# Editing a nanobody against UPF0235 protein CEE42_14275

A lysine stands out on the first strand of UPF0235 protein CEE42_14275, a target from Candidatus Lokiarchaeota. With a second lysine two residues along, it puts positive charge beside a surface of leucines and isoleucines. The binder is a 126-residue nanobody. All structures and binding outcomes here are computed, and none is measured.

Target sequence: MDFIKIKSNNLYLLGIRVKTNSKKREILRCSETDYNLTILLRSKPIQNKANRELLNLIKKKLKVSSDQVQIIAGLKKADKILQVSFSENIVESDIINRIFN

Starting nanobody: QVQLVESGGGLVQAGGSLRLSCAASGNIGDIILVGWYRQTPGSQRELVATIVMRRGGPAGNTNYVDSVKGRFTISGDNAKNTVYLQMSSLKPEDTAVYYCNLLLISAVPRGSKDYWGQGTQVTVSS

The predicted pose of the binder on its target:
């Protein structure tokens, strides 16, 4: 998947485009032309609220703790890079399954 | 274009210490992820530690594999474009070629570019 960069068996980067002020929270399906995972958030475009909502969503989906998910780029932008670490080795297909199920 | 030069490897007795350096040159951008990896013959290259470096800011966001936590410390010096791996309490199983990796962070992960050094040998004798 083009939104995922593998750094190791337990460290990944995710490219995420956030759209705030949405009617519902939703992770949109990736198409082959999408380089980022688009996520709709209910929060208004007040960046610290949207960032907290995003991080909570990702940690729940990936079943990791708060210190395992961090925004490393794009803190004040719609296009963000998240770093995710895992306590165990995990393959990309498992990450994709967790995100979309 | 980015070039990486590792240094600081060598032969050391078990329980000893070494400090590896990774000096980066070229256009390294505003945000980079720098990591140390190690490899033994016949095995895949494995992650040891990473650090996020931000131009004009403090080094942050470190990560370690469990086998080195408490023994190894990764740090960075933005002024010198250099990342260090301080290795303490070395064990024979730490023997490997250590590689530096620098990832230029892009707004799109696929557009991020990896650069690798040539490696430096660390040998820990029992």
């Amino acid at each position: 998947m083009d939104f995922i960069k593998i750094k190791s068996n337990n460290l990944y980067l995710l490219g995420i485009r956030v759209k705030t002020n949405s009617k519902k929270r939703e992770i949109l399906r990736c198409s082959e032309t999408d380089y980022n995972l688009t996520i709709l958030l209910r929060s208004k475009p007040i960046q610290n609220k949207a960032n907290r909502e995003l991080l909570n969503l990702i940690k729940k989906k990936l079943k990791v703790s708060s210190d395992q998910v961090q925004i490393i780029a794009g803190l004040k932008k719609a296009d963000k890079i998240l770093q995710v670490s895992f306590s165990e080795n995990i393959v990309e297909s498992d990450i994709i399954n967790r995100i979309f199920n | 274009q980015v070039q990486l030069v590792e240094s600081g490897g060598g032969l050391v007795q078990a329980g000893g210490s070494l400090r590896l350096s990774c000096a980066a040159s070229g256009n390294i951008g505003d945000i980079i992820l720098v990591g140390w990896y190690r490899q033994t013959p016949g095995s895949q290259r494995e992650l040891v530690a990473t650090i996020v470096m931000r131009r004009g800011g403090p080094a942050g966001n470190t990560n370690y594999v469990d086998s080195v936590k408490g023994r190894f410390t990764i740090s960075g010096d933005n002024a010198k474009n250099t990342v260090y791996l301080q290795m303490s309490s070395l064990k024979p199983e730490d023997t490997a070629v250590y590689y530096c990796n620098l990832l230029l962070i892009s707004a799109v992960p696929r557009g991020s570019k990896d650069y690798w050094g040539q490696g430096t040998q660390v040998t820990v004798s029992s």

Numbering runs sequentially along each chain and follows no antibody scheme. At the start, the nanobody's CDR3 loop lies against the target's Lys5, Lys7 and nearby hydrophobic residues, while CDR1 and CDR2 meet the strand carrying Ile72 and Ala73. Framework residues also touch the target. Each variant is made from, and compared with, the best design so far, called the working design.

1. What do I105T and R110G do together in CDR3? The binder's Ile105 grazes the target's Leu13, Ile72, Ala73 and Ile81, and its Arg110 forms a salt bridge with the target's Asp2. Predicted affinity decreases sharply, and the starting design stays. The variant has no reliable pose. Lost hydrophobic surface or a more flexible loop could be responsible, but the edits cannot be separated.

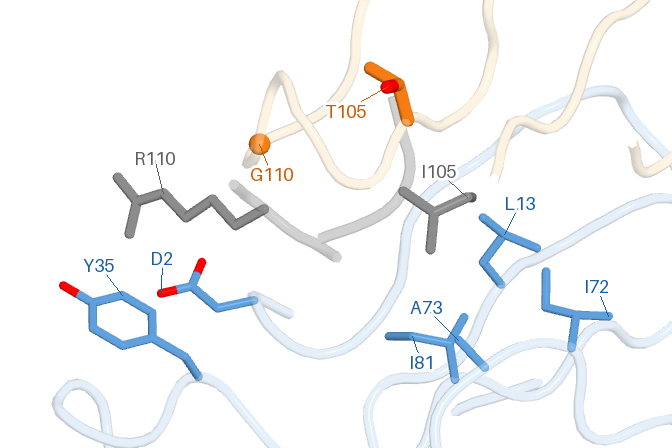
I105T and R110G, laid onto the earlier pose near the target's Asp2, Leu13, Ile72 and Ile81, with old side chains gray, new ones orange and target residues blue. Only one of the repeated predictions is pictured each time, with dashes for its possible hydrogen bonds; the text follows the consensus of the predictions, so the two can differ.

2. How does the CDR3 pair L103E and P109V fare? The binder's Leu103 rests against the target's Lys5 and Lys7, and Pro109 against its Phe3, Lys5, Leu14, Gly15 and Ile81. This variant is a better predicted binder and becomes the working design. Glu103 forms salt bridges with both lysines, while Val109 contacts the target's Phe3, Ile4, Lys5, Leu13 and Ile81. The binder's Ala107 and Ser112 gain hydrogen bonds, though its Tyr37 loses one to the target's Lys7 backbone. Charge pairing and hydrophobic fit may both help, and neither edit can take sole credit.

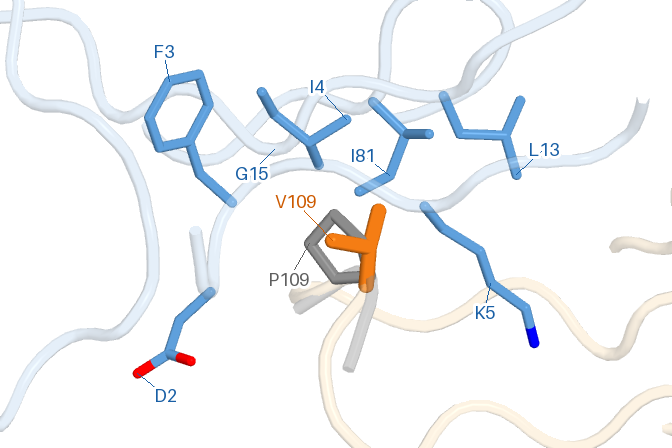
P109V, with the target's Phe3, Ile4, Lys5, Leu13 and Ile81.

3. What happens with R110V, at the CDR3 arginine that pairs with the target's Asp2 and leans on its Tyr35? Predicted binding is about the same, so Arg110 stays. Valine touches both target residues without forming a salt bridge, which suggests that this charge pair is dispensable.

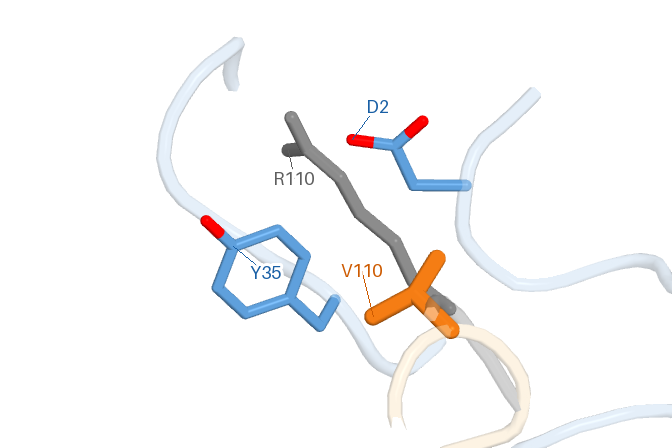
R110V, with the target's Asp2 and Tyr35.

4. Where does E103P lead, given that the binder's Glu103 bridges to the target's Lys5 and Lys7 and touches its Leu13? The result is a large predicted loss, and glutamate is retained. No trustworthy pose emerges. Uncharged leucine allowed a pose earlier, so beyond removing the charge, proline probably disrupts the backbone at the base of CDR3.

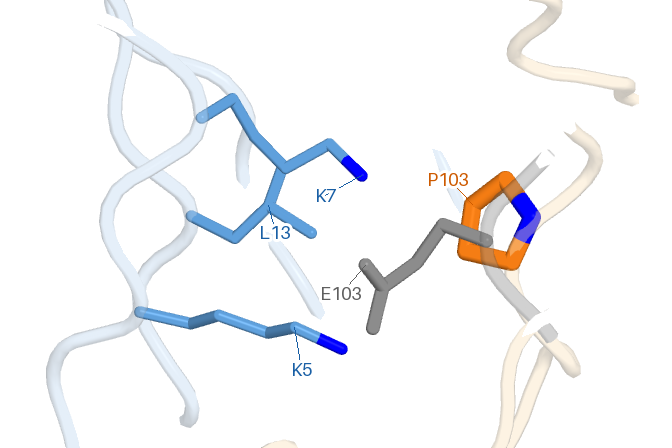
E103P, with the target's Lys5, Lys7 and Leu13.

5. In CDR1, what comes of L33I, where the leucine lies against the target's Leu13? The variant underperforms badly in silico and is set aside. Isoleucine keeps that contact and adds the target's Ile72, but in CDR3, Val109 leaves the target's Ile81 and Ser112 loses its side-chain bond to Lys5. Branching next to the backbone may fit poorly here, though the contacts hardly explain so large a change.

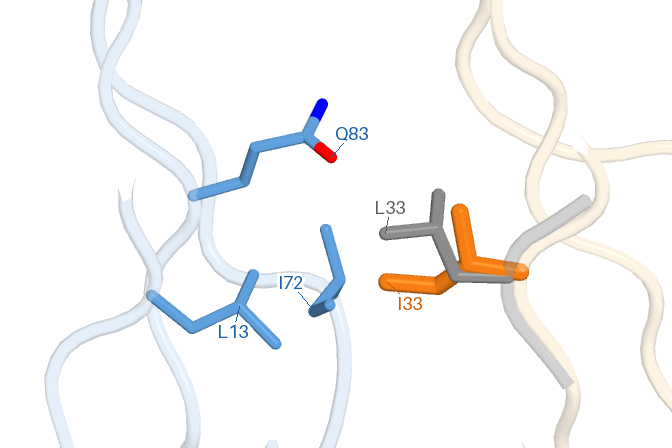
L33I, with the target's Leu13, Ile72 and Gln83.

6. What is the effect of D114E, which lengthens a CDR3 side chain already salt-bridged to the target's Lys5 and Lys7? Predicted affinity increases, and the edit joins the working design. Glu114 keeps both bridges. The binder's Leu33, Tyr37 and Leu47 recover contacts with the target's Lys7 and Ser8, although Ser112 loses its bonds to Lys5. The longer reach may let the charges pair while the framework settles against the strand.

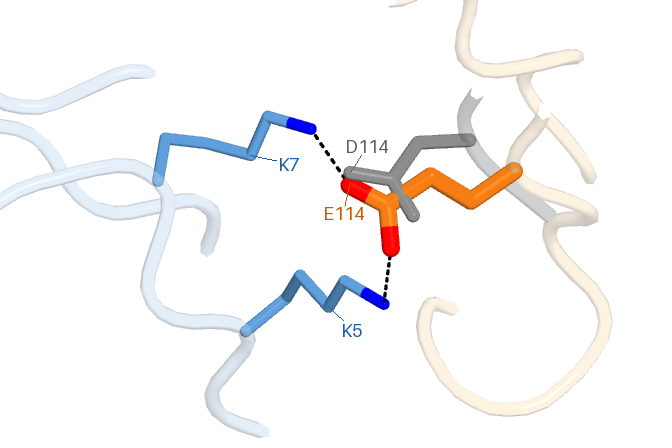
D114E, with the target's Lys5 and Lys7.

7. How do V108I and V109F, which enlarge neighboring CDR3 residues, affect the fit? Val108 touches the target's Tyr35 and Asn36, and Val109 its Phe3, Lys5, Leu13 and Leu14. Predicted binding is much weaker, so both valines remain. Phe109 still lies on the hydrophobic patch, but Ile108 has no lasting contact. The added bulk may displace the loop, with either edit or both responsible.

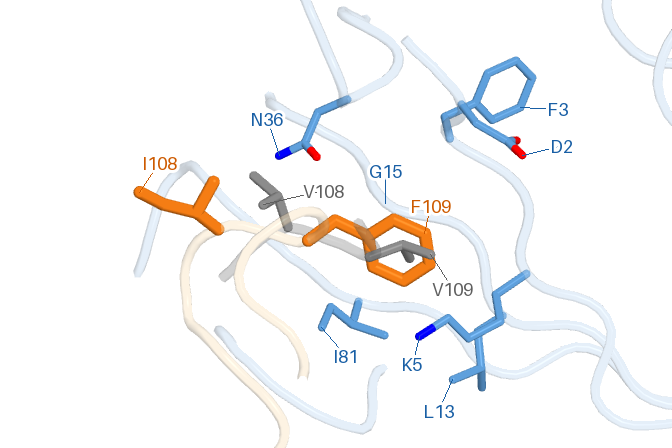
V108I and V109F, with the target's Phe3, Lys5, Leu13, Asn36 and Ile81.

8. What follows from T50L, at a CDR2 threonine that sits against the target's Leu11? The variant is a far poorer predicted binder and is dropped. Leu50 meets the target's Lys7 instead, and the binder's Tyr37 and Asn101 lose their hydrogen bonds to that lysine. The larger side chain probably crowds an arrangement that threonine leaves room for.

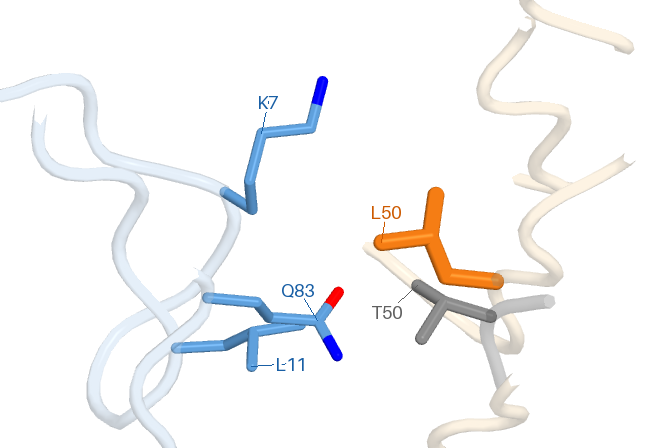
T50L, with the target's Lys7, Leu11 and Gln83.

9. What about V52D in CDR2 together with R110K in CDR3? Val52 contacts the target's Ile72, while Arg110 meets its Tyr35 and pairs with its Asp2. Predicted affinity is essentially unchanged, and neither edit is adopted. Asp52 still touches Ile72, and Lys110 preserves the arginine's contacts, salt bridge included. Both positions seem tolerant, although opposing effects could cancel.

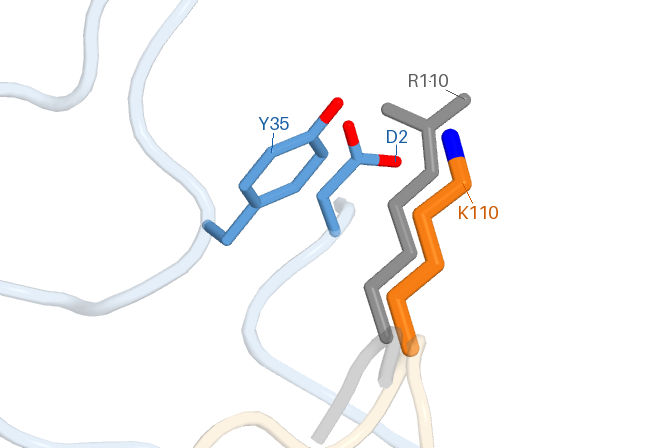
R110K, with the target's Asp2 and Tyr35.

10. How does E114R play out, reversing a CDR3 charge that pairs with the target's Lys5 and Lys7? Predicted affinity decreases steeply, and Glu114 stays. The complex cannot be modelled with confidence. Arginine would face two like charges, so repulsion is the likely cause, consistent with both acids forming salt bridges here.

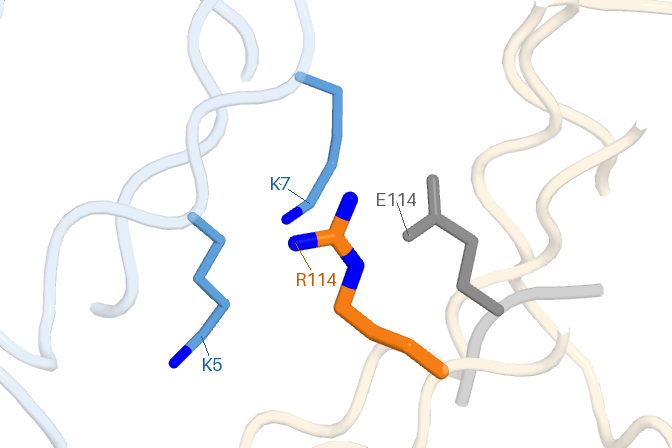
E114R, with the target's Lys5 and Lys7.

11. In CDR2, Arg54 hydrogen-bonds to the backbone of the target's Ile72, so what does R54D do? It brings a large predicted loss and is not kept. Asp54 makes no persistent contact, and the binder's Thr50 parts from the target's Leu11. A short acid probably cannot reach the backbone or offer it the same hydrogen bond.

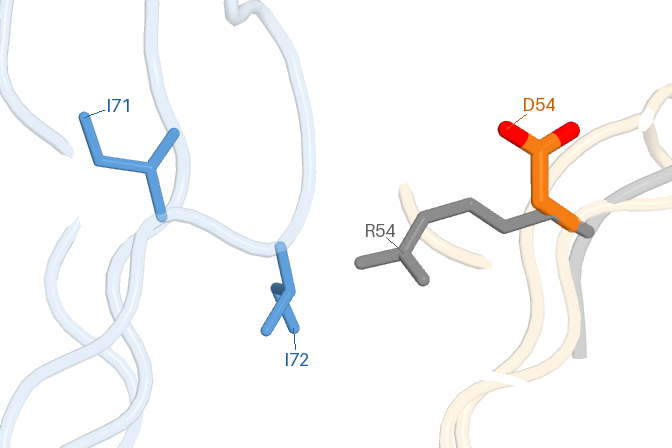
R54D, with the target's Ile71 and Ile72.

12. What changes with I105M, where the CDR3 isoleucine rests on the target's Ile81? The variant strongly underperforms in silico, leaving Ile105 in place. Methionine touches both Ile81 and Ile72 of the target, while the binder's Thr50 loses the target's Leu11. These contacts do little to explain the loss; isoleucine's stiffer, branched shape may support the loop.

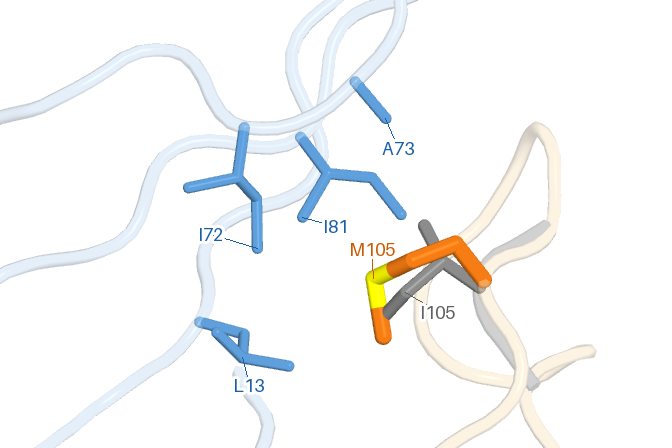
I105M, with the target's Leu13, Ile72, Ala73 and Ile81.

13. How does S106T fare, at a CDR3 serine that only brushes the target's Ile81? Predicted binding is stronger, and Thr106 enters the working design. Threonine itself just skims the target's Ala73 and Ile81. Nearby, the binder's Val109 trades the target's Leu14 for Ile81, and Ser112 bonds to its Lys5 again. The benefit may be indirect, with the added methyl group shaping the loop.

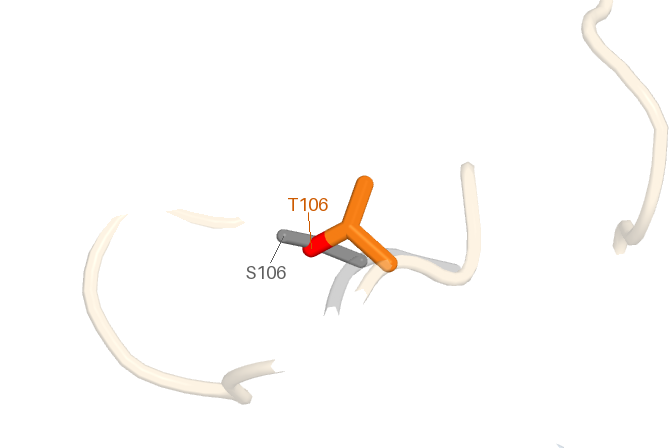
S106T, with no target residue close enough to be drawn.

14. What results from R54Y in CDR2 plus S112N in CDR3? Arg54 hydrogen-bonds to the target's Ile72 backbone, and Ser112 to its Lys5. The variant performs about equally in silico, so the working design stands. Tyr54 keeps the backbone bond, whereas Asn112 only grazes the target's Lys5 and Leu13. Unless the edits offset each other, neither the charge at 54 nor the serine's bond appears essential.

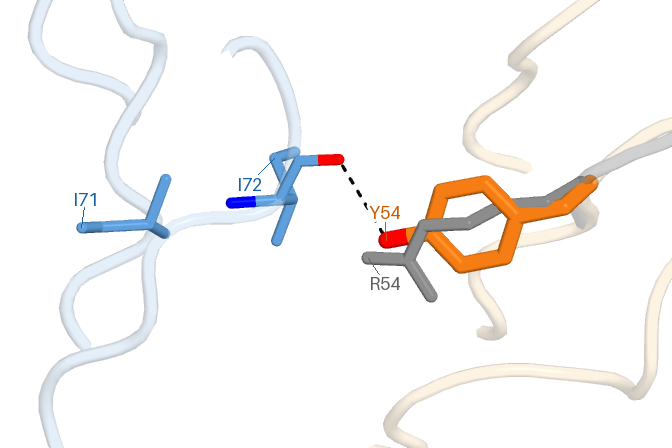
R54Y, with the target's Ile71 and Ile72.

15. What does I31T do in CDR1, where the isoleucine lies against the target's Ala73? The variant is a poorer predicted binder, and Ile31 is retained. Threonine loses that contact and makes only glancing contact with the target's Ile72. A smaller, more polar side chain probably covers this nonpolar spot less well.

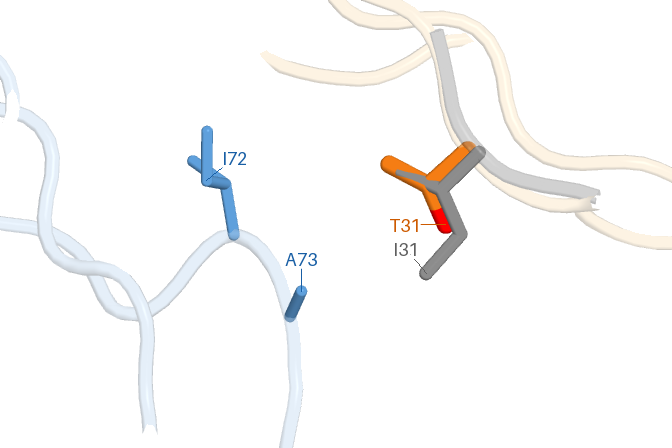
I31T, with the target's Ile72 and Ala73.

16. How does the CDR3 tip respond to V108N, at the valine that leans on the target's Tyr35? Predicted affinity decreases greatly, so valine stays. Asn108 still meets the ring, but the binder's Ala107 loses its backbone bond to the target's Asn36, and Val109 leaves the target's Ile4 and Ile81. Valine's compact, nonpolar shape may position its neighbors, which also fits the earlier variant containing isoleucine.

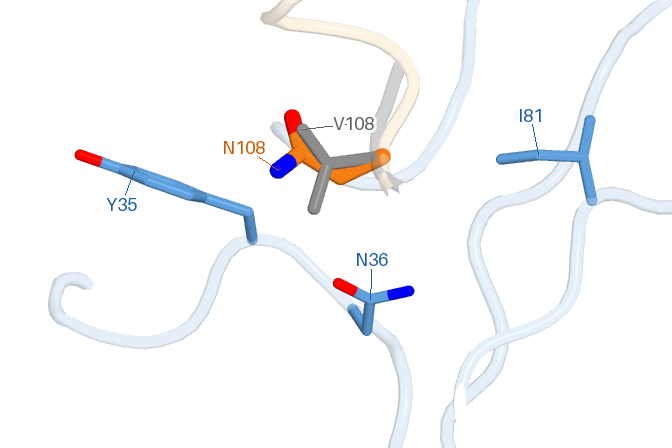
V108N, with the target's Tyr35, Asn36 and Ile81.

17. What comes of V109K, where the CDR3 valine nestles among the target's Phe3, Ile4, Lys5, Leu13 and Ile81? Predicted binding is far weaker, and the edit is discarded. Lys109 finds no stable contact, and the binder's Ile105, Ala107 and Val108 lose contacts too, while Arg110 bonds to the target's backbone at Met1 and Ile4. A positive charge likely suits neither the hydrophobic patch nor the adjacent lysine, forcing the loop to shift.

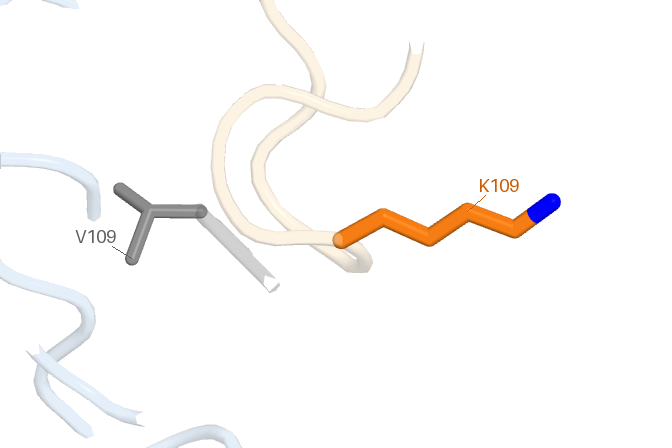
V109K, with the old binder laid onto the new pose and no target residue close enough to be drawn.

18. What does L33Y bring to CDR1, where the leucine touches the target's Lys7 and Leu13? There is no clear predicted gain or loss, and Leu33 remains. Tyrosine keeps both contacts, reaches the target's Ile72 and hydrogen-bonds to its Gln83, as the binder's Asn61 and Asn63 now also do. However, the binder's Ile105 leaves the target's Ile81, which may offset the additions.

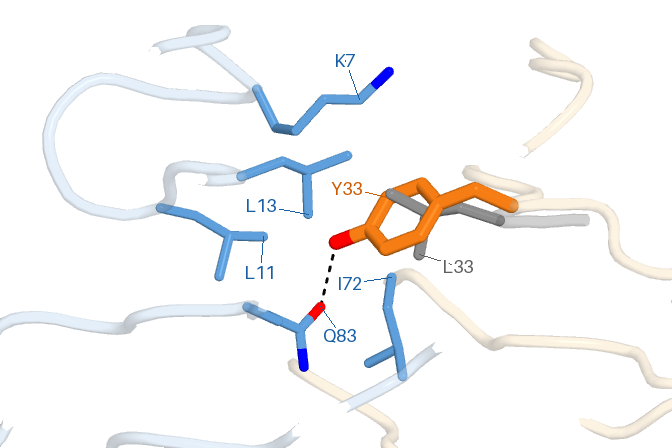
L33Y, with the target's Lys7, Leu13, Ile72 and Gln83.

19. Where does R54W lead, replacing the CDR2 arginine that bonds to the target's Ile72 backbone? The variant is a much poorer predicted binder, and arginine stays. Trp54 keeps the bond and also lies against Ile72, but the binder's Val109 loses the target's Ile4 and Ser112 loses its Lys5. The variant with tyrosine showed the same two losses without a penalty, so the contacts leave this result unexplained.

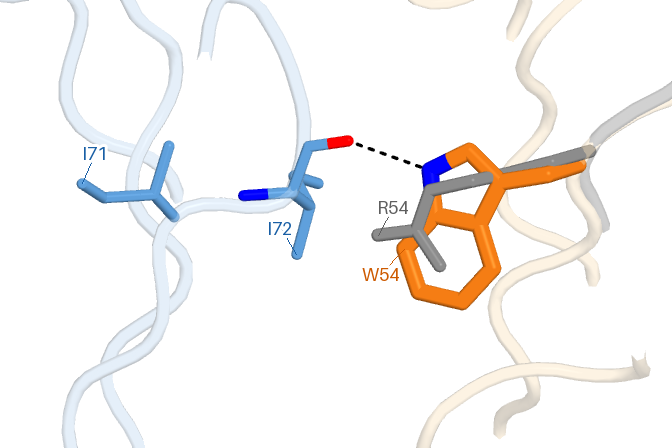
R54W, with the target's Ile71 and Ile72.

The best design overall is variant 13, carrying L103E, S106T, P109V and D114E, all in CDR3. It is a far better predicted binder than the start, with a confidently modelled interface.

Final nanobody: QVQLVESGGGLVQAGGSLRLSCAASGNIGDIILVGWYRQTPGSQRELVATIVMRRGGPAGNTNYVDSVKGRFTISGDNAKNTVYLQMSSLKPEDTAVYYCNLELITAVVRGSKEYWGQGTQVTVSS

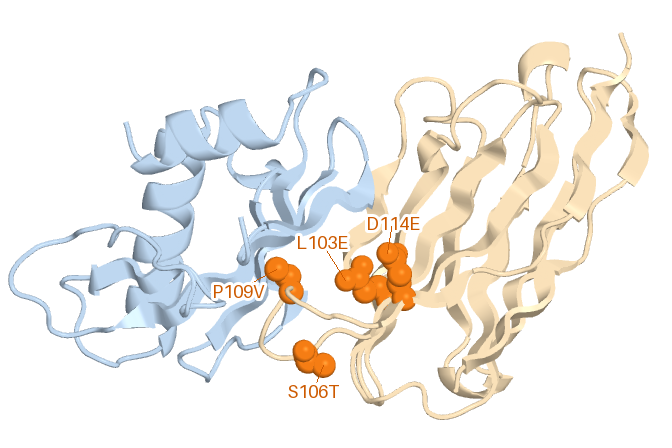
The whole final complex, with the target pale blue, the binder pale orange and side chains that differ from the start as orange spheres.

Against this target, the predictions favor acidic side chains facing Lys5 and Lys7: glutamate at binder position 114 and, on the evidence of a paired edit, at 103. They also favor room for the binder's Tyr37 and Asn101 to hydrogen-bond to the target's Lys7, with a small threonine at 50.

On the nonpolar surfaces, the predictions favor specific shapes. The binder's Val109 meets the target's Phe3, Leu13 and Ile81, Val108 meets Tyr35, Ile105 meets Ile72 and Ile81, and Ile31 meets Ala73. Threonine at 106 may support the loop. Binder position 54 suits arginine, or possibly tyrosine, bonded to the target's Ile72 backbone. Position 33 accepts leucine or tyrosine, and 110 can do without its salt bridge.

The predictions argue against positive charge at binder positions 109 and 114, proline at 103, polar replacements at 31 and 108, and added bulk at 50 or at 108 and 109 together. They also disfavor aspartate or tryptophan at 54, isoleucine at 33 and methionine at 105, so neither a chemically similar side chain nor an extra contact guarantees a predicted gain.